User: What surface does this minibinder cover on its target, an anti-sigma factor antagonist?

Target: MSFRVQREGPRVQLSGTVEHASAVAAREALVRALDGLSGEVVLELSGLESASSVSISVLLRVMAEADRRKLELRLESMPRRLFEMARVSGLDSILPIESLSG

Starting binder: SSSSSSSSFSFRQPEFSSKDAKKFLKLLKKLVKDEEDEKLYKEAEKAFKDAEKSGGSEEKIEKYLEALEKLFEHLDFESIDKILEKEMKN

Predicted complex (target, then binder):
Amino acid sequence: MSFRVQREGPRVQLSGTVEHASAVAAREALVRALDGLSGEVVLELSGLESASSVSISVLLRVMAEADRRKLELRLESMPRRLFEMARVSGLDSILPIESLSG
Amino acid sequence: SSSSSSSSFSFRQPEFSSKDAKKFLKLLKKLVKDEEDEKLYKEAEKAFKDAEKSGGSEEKIEKYLEALEKLFEHLDFESIDKILEKEMKN
Repeated sequence: MSFRVQREGPRVQLSGTVEHASAVAAREALVRALDGLSGEVVLELSGLESASSVSISVLLRVMAEADRRKLELRLESMPRRLFEMARVSGLDSILPIESLSG
Repeated sequence: SSSSSSSSFSFRQPEFSSKDAKKFLKLLKKLVKDEEDEKLYKEAEKAFKDAEKSGGSEEKIEKYLEALEKLFEHLDFESIDKILEKEMKN
């Protein structure tokens, strides 16, 4: 139903549920969380409870924005179901996935 | 081998994921309904082919991801989800 974006330095956490109705808000919150950062940024995903094309779309958007800003994005603790969706769509070797949540 | 270890190791991107990505794009083509869908699909397909031809260069892959994101936002997410769910069960 709802999502949360929290930032501590270069680490940004996305948690909760992103659905079609909240996708725009989630993308905007994540893009704002990149403000003022430089170098390496970690997007921590262990609390993300939604695994869907909407979640994939949000990640693709954040990747594009990080690239535009010349940030080096890393994805930590990706939920396994979301990883499986990335894998079947051929995105698993393209997304900067550092680890999966156990 | 200290000097050569900068970029050619862990992931070895040649041809990796291109099989799965190609299959996925073919499935997404079935969701194309109007001229804007067709335009965005063709842009994603071209970017994918450019990335394949380059052996997965970072620049071409980033262009592919950008094109794919635009296509996703224009296609029906529920239909994309059905494709993903079906492929995960296979």

Advisor: It covers a mostly helical face. Target I56, L60, M63, L91 and I94 form a hydrophobic patch, flanked by S53, M85, V88 and S89, with charged residues at the rim. The binder's third and fourth helices supply most of the contacts. All structures and binding changes here are computed predictions rather than observations.

User: What do L65N, E73L, D81E and L84I do in the opening round?

Advisor: They are expected to reduce affinity sharply, and no reliable pose emerges. In the parent sequence, L65 rests on target M63 and I94, E73 pairs with target R27, and D81 and L84 meet target S53. Polar asparagine probably suits the hydrophobic patch poorly, but no edit is isolated.

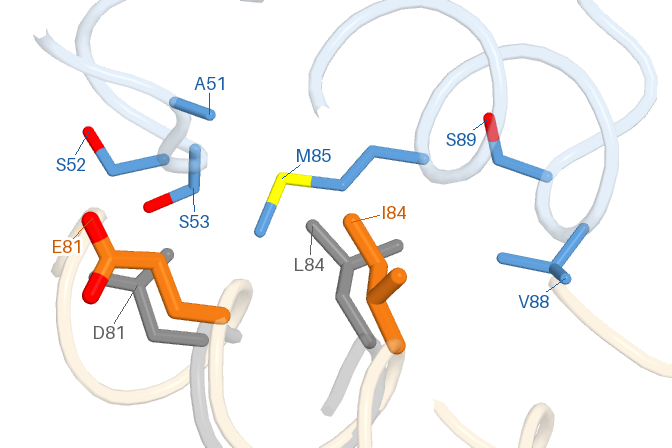
D81E and L84I overlaid on the earlier pose near target S52, S53 and M85, with old side chains gray, new ones orange and target residues blue. Throughout, dashed lines are the polar contacts of just the one model drawn; the text follows the consensus of the predictions, so the two can differ.

User: And I80H alone?

Advisor: It is predicted to bind far more weakly, with no dependable pose. Binder I80 lies against target S53, and a polar ring may fit badly where an aliphatic side chain sat.

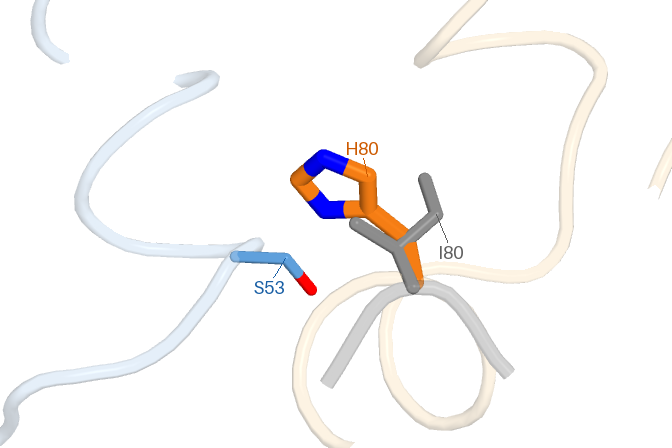
I80H overlaid on the earlier pose beside target S53.

User: What about F72Y, F77H, D81E and L84Q?

Advisor: This is a much poorer predicted binder. Y72 and Q84 gain hydrogen bonds to target S53 and S89, respectively. However, E81 loses the aspartate's bonds to target S53, and H77 keeps only target V54 from the phenylalanine's broad footprint. The new bonds apparently cannot compensate.

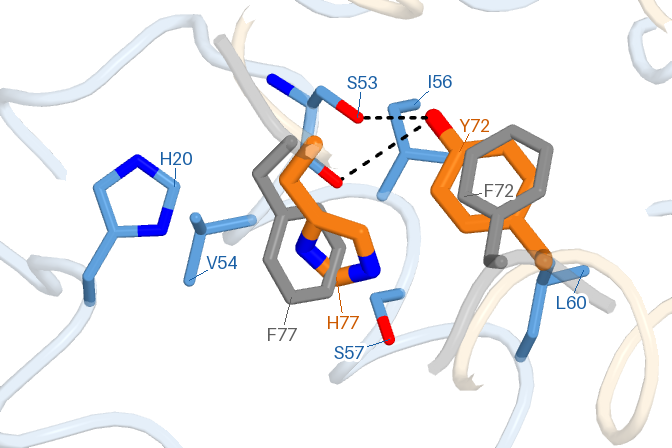
F77H and F72Y near target H20, S53, V54 and L60.

User: How does E78D fare?

Advisor: It is predicted to be harmless but no help. Neither acid makes lasting contact with the target, and the parent sequence stays.

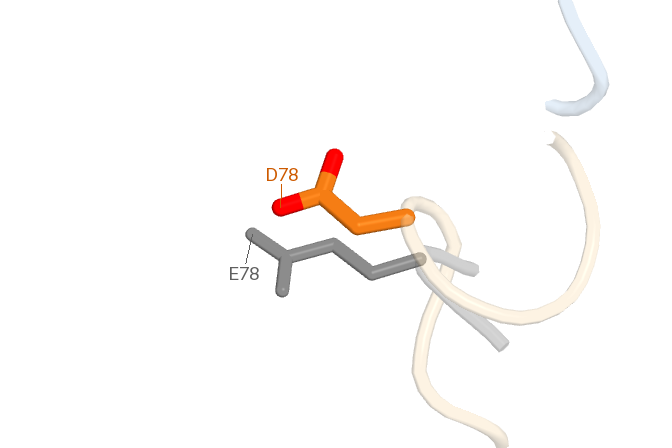
E78D, with no target residue close enough to draw.

User: And E62M?

Advisor: It is expected to enhance affinity, and becomes the parent sequence. Binder E62 sat beside target D67, another negative charge. Methionine lies against both target D67 and M63, so it probably removes repulsion while adding hydrophobic contact.

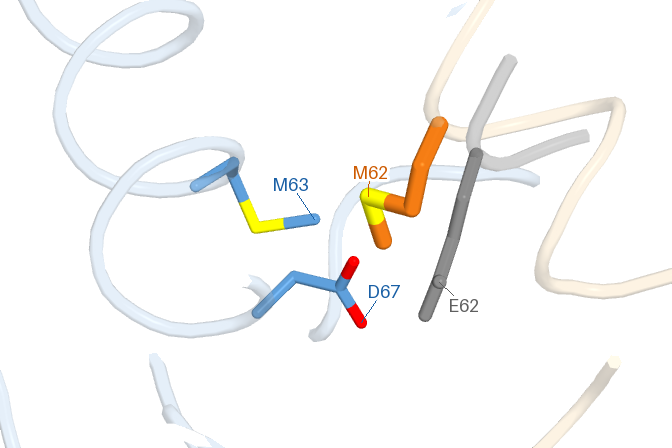
E62M beside target M63 and D67.

User: What comes of F16L, D20N, I61A and E87V?

Advisor: Together they are predicted to weaken binding. L16 loses the phenylalanine's contact with target I94, which the smaller A61 still reaches, while N20 and V87 touch target V88. Thinner coverage of target I94 is a plausible cause.

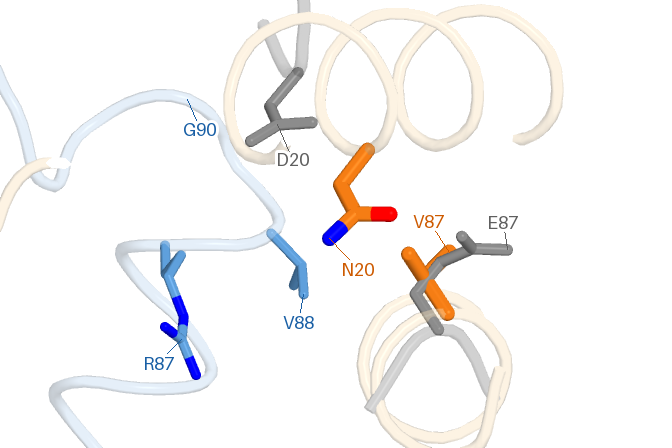
D20N and E87V near target R87, V88 and G90.

User: Does S2L matter?

Advisor: Predicted affinity is essentially unchanged, so it is not kept. Neither side chain settles against the target from this loop.

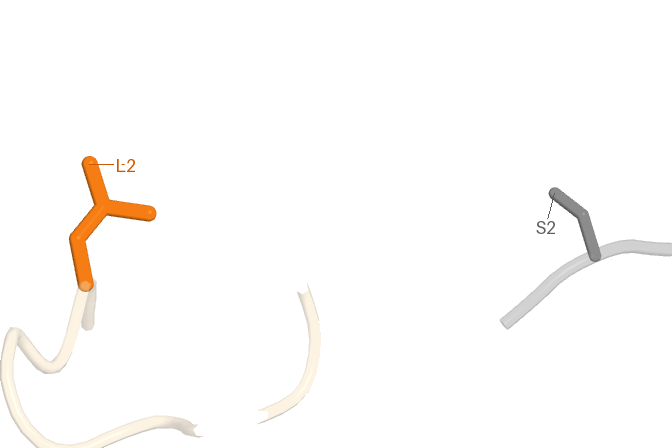
S2L, with the old binder overlaid on the new pose and no target residue close enough to draw.

User: What about D20N by itself?

Advisor: It is predicted to be harmless, without improving on the parent sequence. The aspartate only grazed target R87 through G90, whereas asparagine hydrogen bonds to the backbone of target R87. Meanwhile, binder L68 loses contact with target L91.

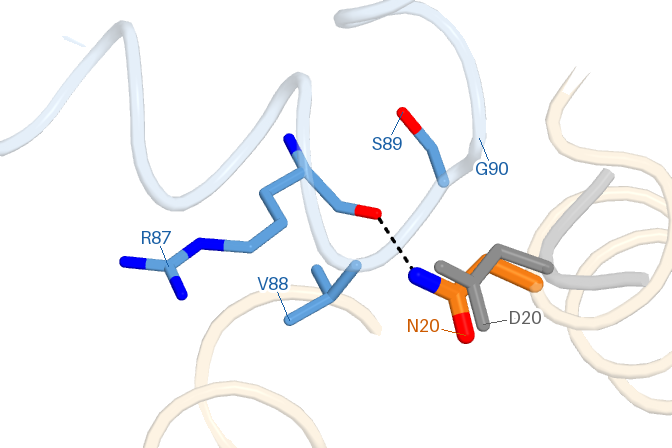
D20N beside target R87, V88, S89 and G90.

User: And S10D, L68M, F72I and F77R?

Advisor: These are predicted to be very harmful, and the pose shifts. Binder L68, F72 and F77 covered a strip from target L91 and L60 to V54 and H20, which their replacements merely skim. That lost packing is a likelier cause than position 10, which stays clear of the target.

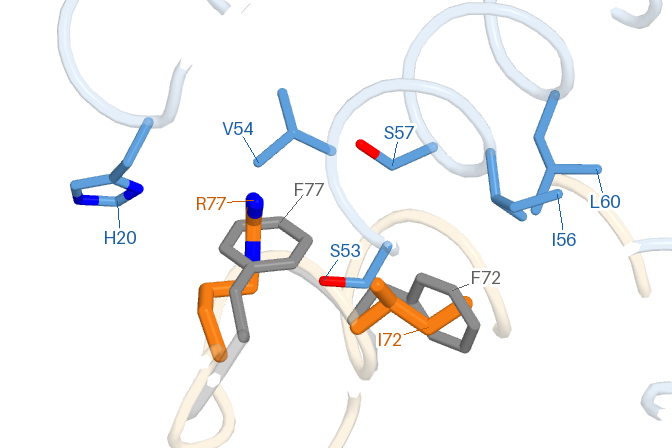
F77R and F72I near target H20, V54, I56 and L60.

User: How about F11S, F16H, E73D and I80Y?

Advisor: The variant is expected to bind much more weakly. H16 loses target I94, and the shorter D73 keeps its salt bridge to target R27 but not R61. Y80 gains a hydrogen bond to target S89, yet binder L68 and F72 lose hydrophobic contacts, suggesting that the bulky ring disturbs the fit.

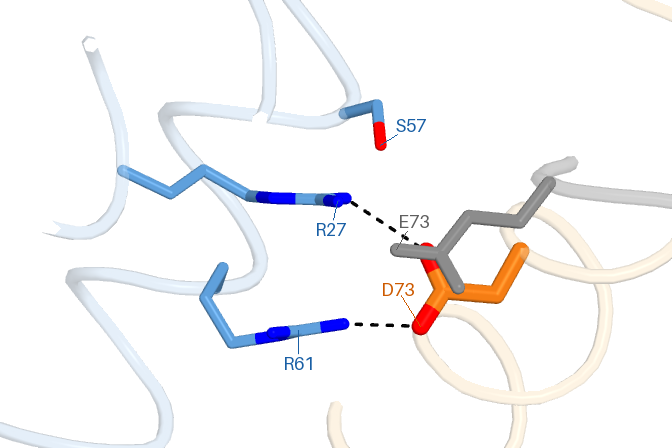
E73D near target R27, S57 and R61.

User: What does F24T do?

Advisor: On its own, it is expected to reduce affinity greatly. Threonine still touches target S89 and adds a hydrogen bond to the backbone of target V88, but binder L84 loses target S53. The phenylalanine's bulk may support the neighboring helices.

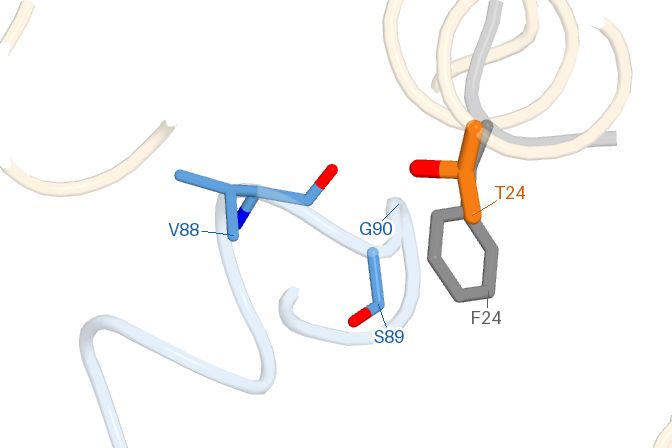
F24T beside target V88, S89 and G90.

User: And F11I, D81E, L84F and M88E?

Advisor: They make a far poorer predicted binder, with a shifted pose. E81 retains the bonds to target S53 and F84 adds target V88, but binder F72 and F77 lose target S53. E88 trades methionine's packing against target M85 and V88 for a salt bridge to target R81, possibly a costly exchange.

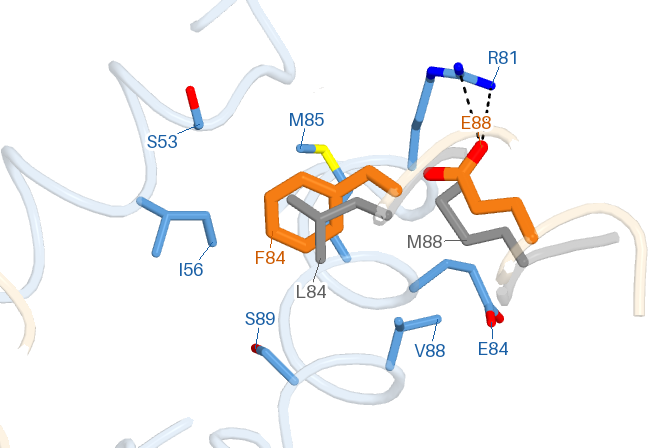
L84F and M88E near target S53, R81, M85 and V88.

User: What about F9S, F11Q, D20N and F77H?

Advisor: Predicted binding holds about level, and the parent sequence stays. Positions 9 and 11 have no lasting target contact, and N20 again bonds to the target R87 backbone. H77 gives up target H20 and S57 but keeps V54 and hydrogen bonds to S53, so phenylalanine seems replaceable here.

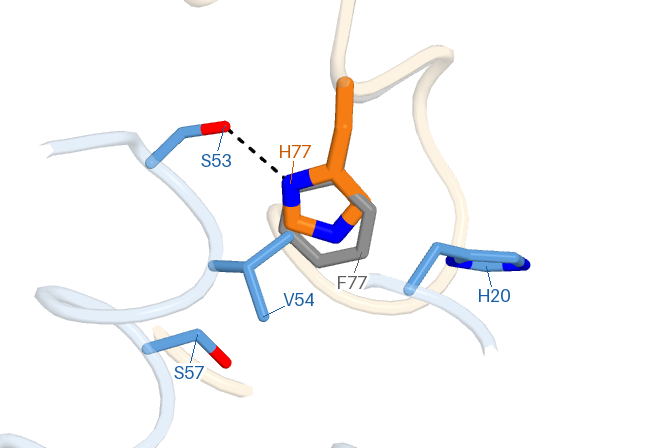
F77H near target H20, S53, V54 and S57.

User: And Q13Y, E73D, F77V and E78L?

Advisor: This set is predicted to be harmless, though it is not carried forward. V77 retains target H20 and V54, while D73 swaps its salt bridge to target R61 for a hydrogen bond to target S57. Y13 newly reaches target I94, perhaps offsetting the losses, and L78 stays out of contact.

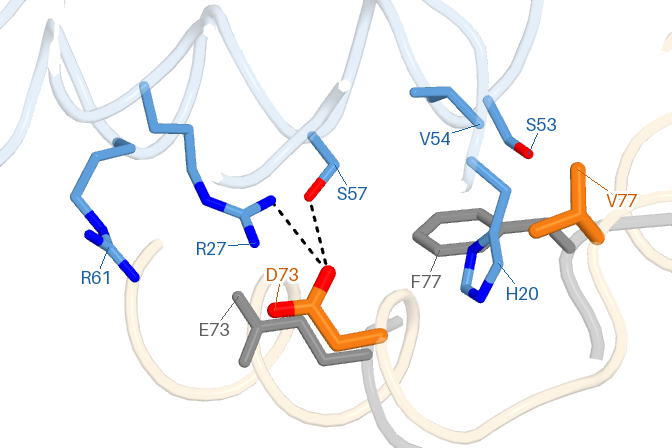
F77V and E73D near target H20, R27, V54 and S57.

User: How do Q13Y, S17T, A21Q and F77K fare?

Advisor: They are predicted to weaken binding severely. Q21 gains target G90 and I94, but Y13 makes no stable contact and T17 loses a backbone hydrogen bond to target S93. K77, like arginine earlier, only brushes the site around target V54, suggesting that long, charged side chains suit it poorly.

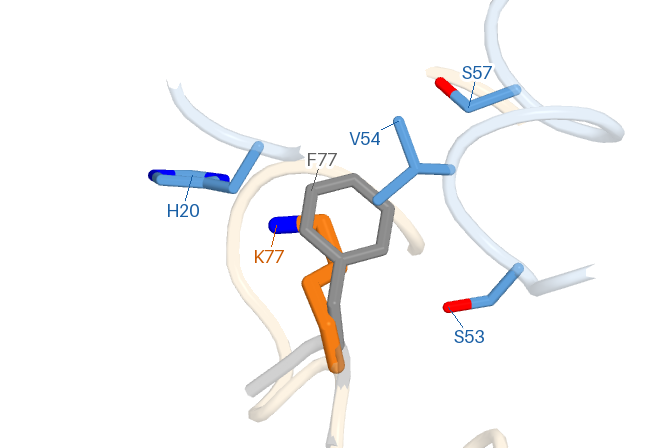
F77K near target H20, S53, V54 and S57.

User: What about S10K, Q13N, A21L and F72V?

Advisor: The result is a poorer predicted binder, and its pose moves. L21 reaches target I94, but V72 loses target I56, and binder F16 and L68 lose their hydrophobic partners. Valine may be too small to replace the ring.

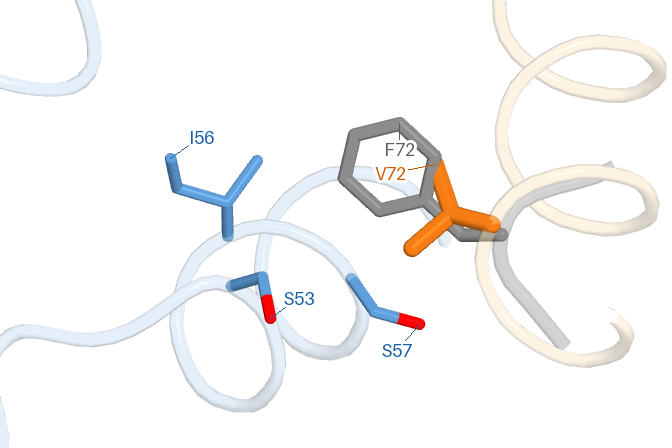
F72V near target S53, I56 and S57.

User: And D20Y, F24N, L65W and E73W?

Advisor: They are expected to reduce affinity drastically, leaving no trustworthy pose. Tryptophan could crowd the space L65 fills against target L60, M63 and I94. The loss of binder F24, already costly alone, and of E73's salt bridges could also contribute.

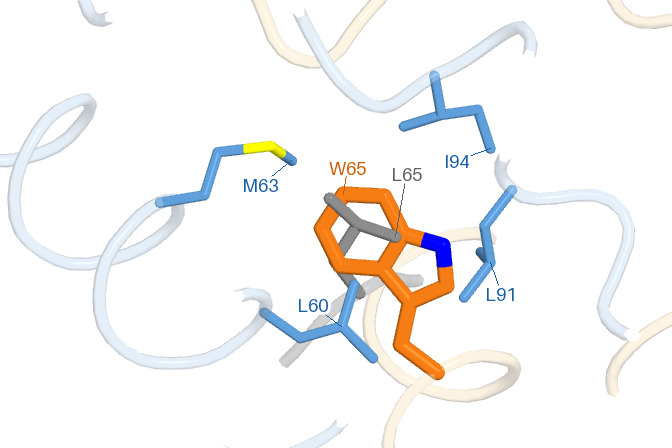
L65W near target L60, M63, L91 and I94.

User: What do D20N, L65I, E69P and L84F do?

Advisor: This variant is predicted to bind more tightly and becomes the parent sequence. F84 extends the leucine's contacts to target V88 and S89, I65 keeps target L60, M63 and I94, and N20 bonds to the target R87 backbone. P69 gives up a salt bridge to target R61 but lies against target S57, L60 and R61. Broader packing may explain the gain, though no single edit earns the credit, and L84F also appeared in a losing set.

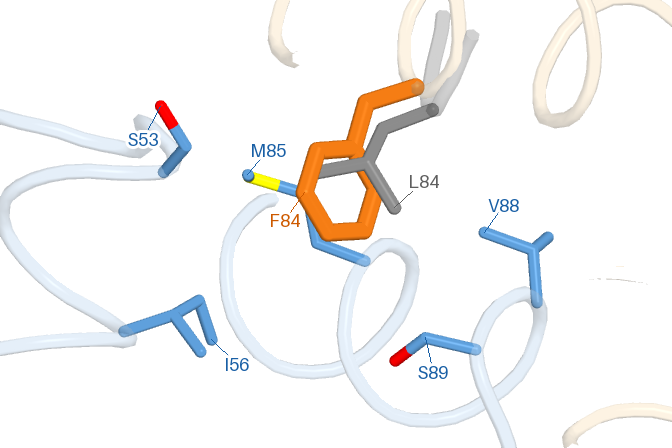
L84F near target S53, I56, M85, V88 and S89.

User: And F11E, P69E, D81E and M88E?

Advisor: These are predicted to be very harmful, and the binder adopts a different pose. E11 loses the phenylalanine's contacts with target I97, and E69 moves over to target S53, which E81 abandons. E81 and E88 form salt bridges to target R80 and R87, respectively, but these seem a poor substitute for the lost packing.

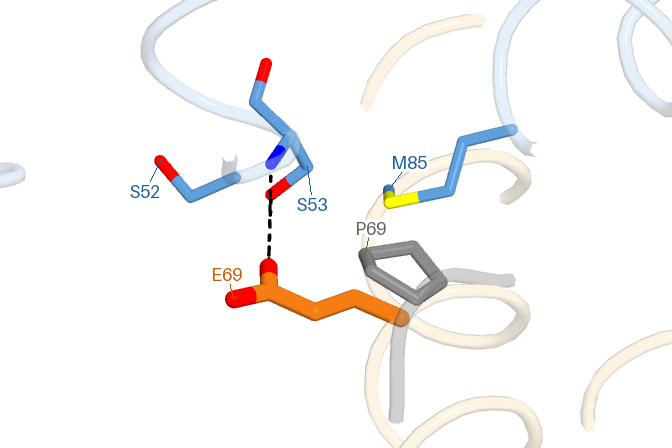
P69E near target S52, S53 and M85, with the old binder overlaid on the new pose.

User: Which design is best overall?

Advisor: The one carrying E62M, D20N, L65I, E69P and L84F. It is a far better predicted binder than the start, with a confidently modelled interface.

Final binder: SSSSSSSSFSFRQPEFSSKNAKKFLKLLKKLVKDEEDEKLYKEAEKAFKDAEKSGGSEEKIMKYIEALPKLFEHLDFESIDKIFEKEMKN

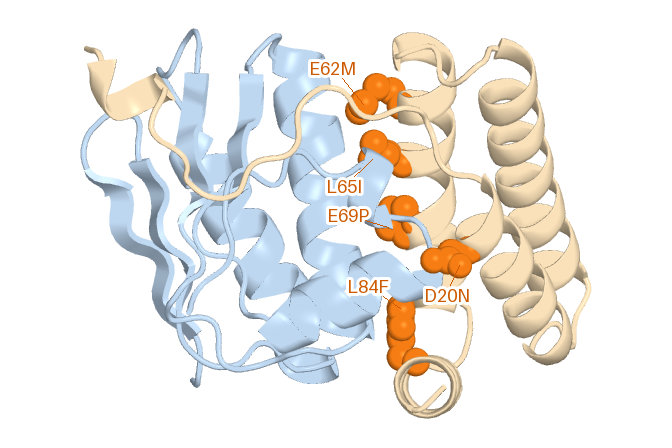
The final complex, with the target pale blue, the binder pale orange and side chains that differ from the start as orange spheres.

User: So what does this target want from a binder?

Advisor: The predictions favor continuous hydrophobic coverage. Binder F16, I61, I65 and L68 cover the patch running from target I94 to L60, F72 covers I56, and F84 and M88 cover target M85 and V88. Single edits give the clearest support, favoring methionine over an acid at binder 62, beside target D67, and retaining binder F24 and I80.

Around target S53, the predictions favor the short, hydrogen-bonding binder D81, since every set containing glutamate there fares badly, although that edit is never isolated. Binder 77 accommodates phenylalanine and, in some combinations, histidine or valine.

Also on the evidence of combined edits, they disfavor lysine or arginine at binder 77, smaller residues at 72, asparagine or tryptophan at 65, and glutamate at 88. New hydrogen bonds and salt bridges are generally not predicted to repay the loss of close hydrophobic packing.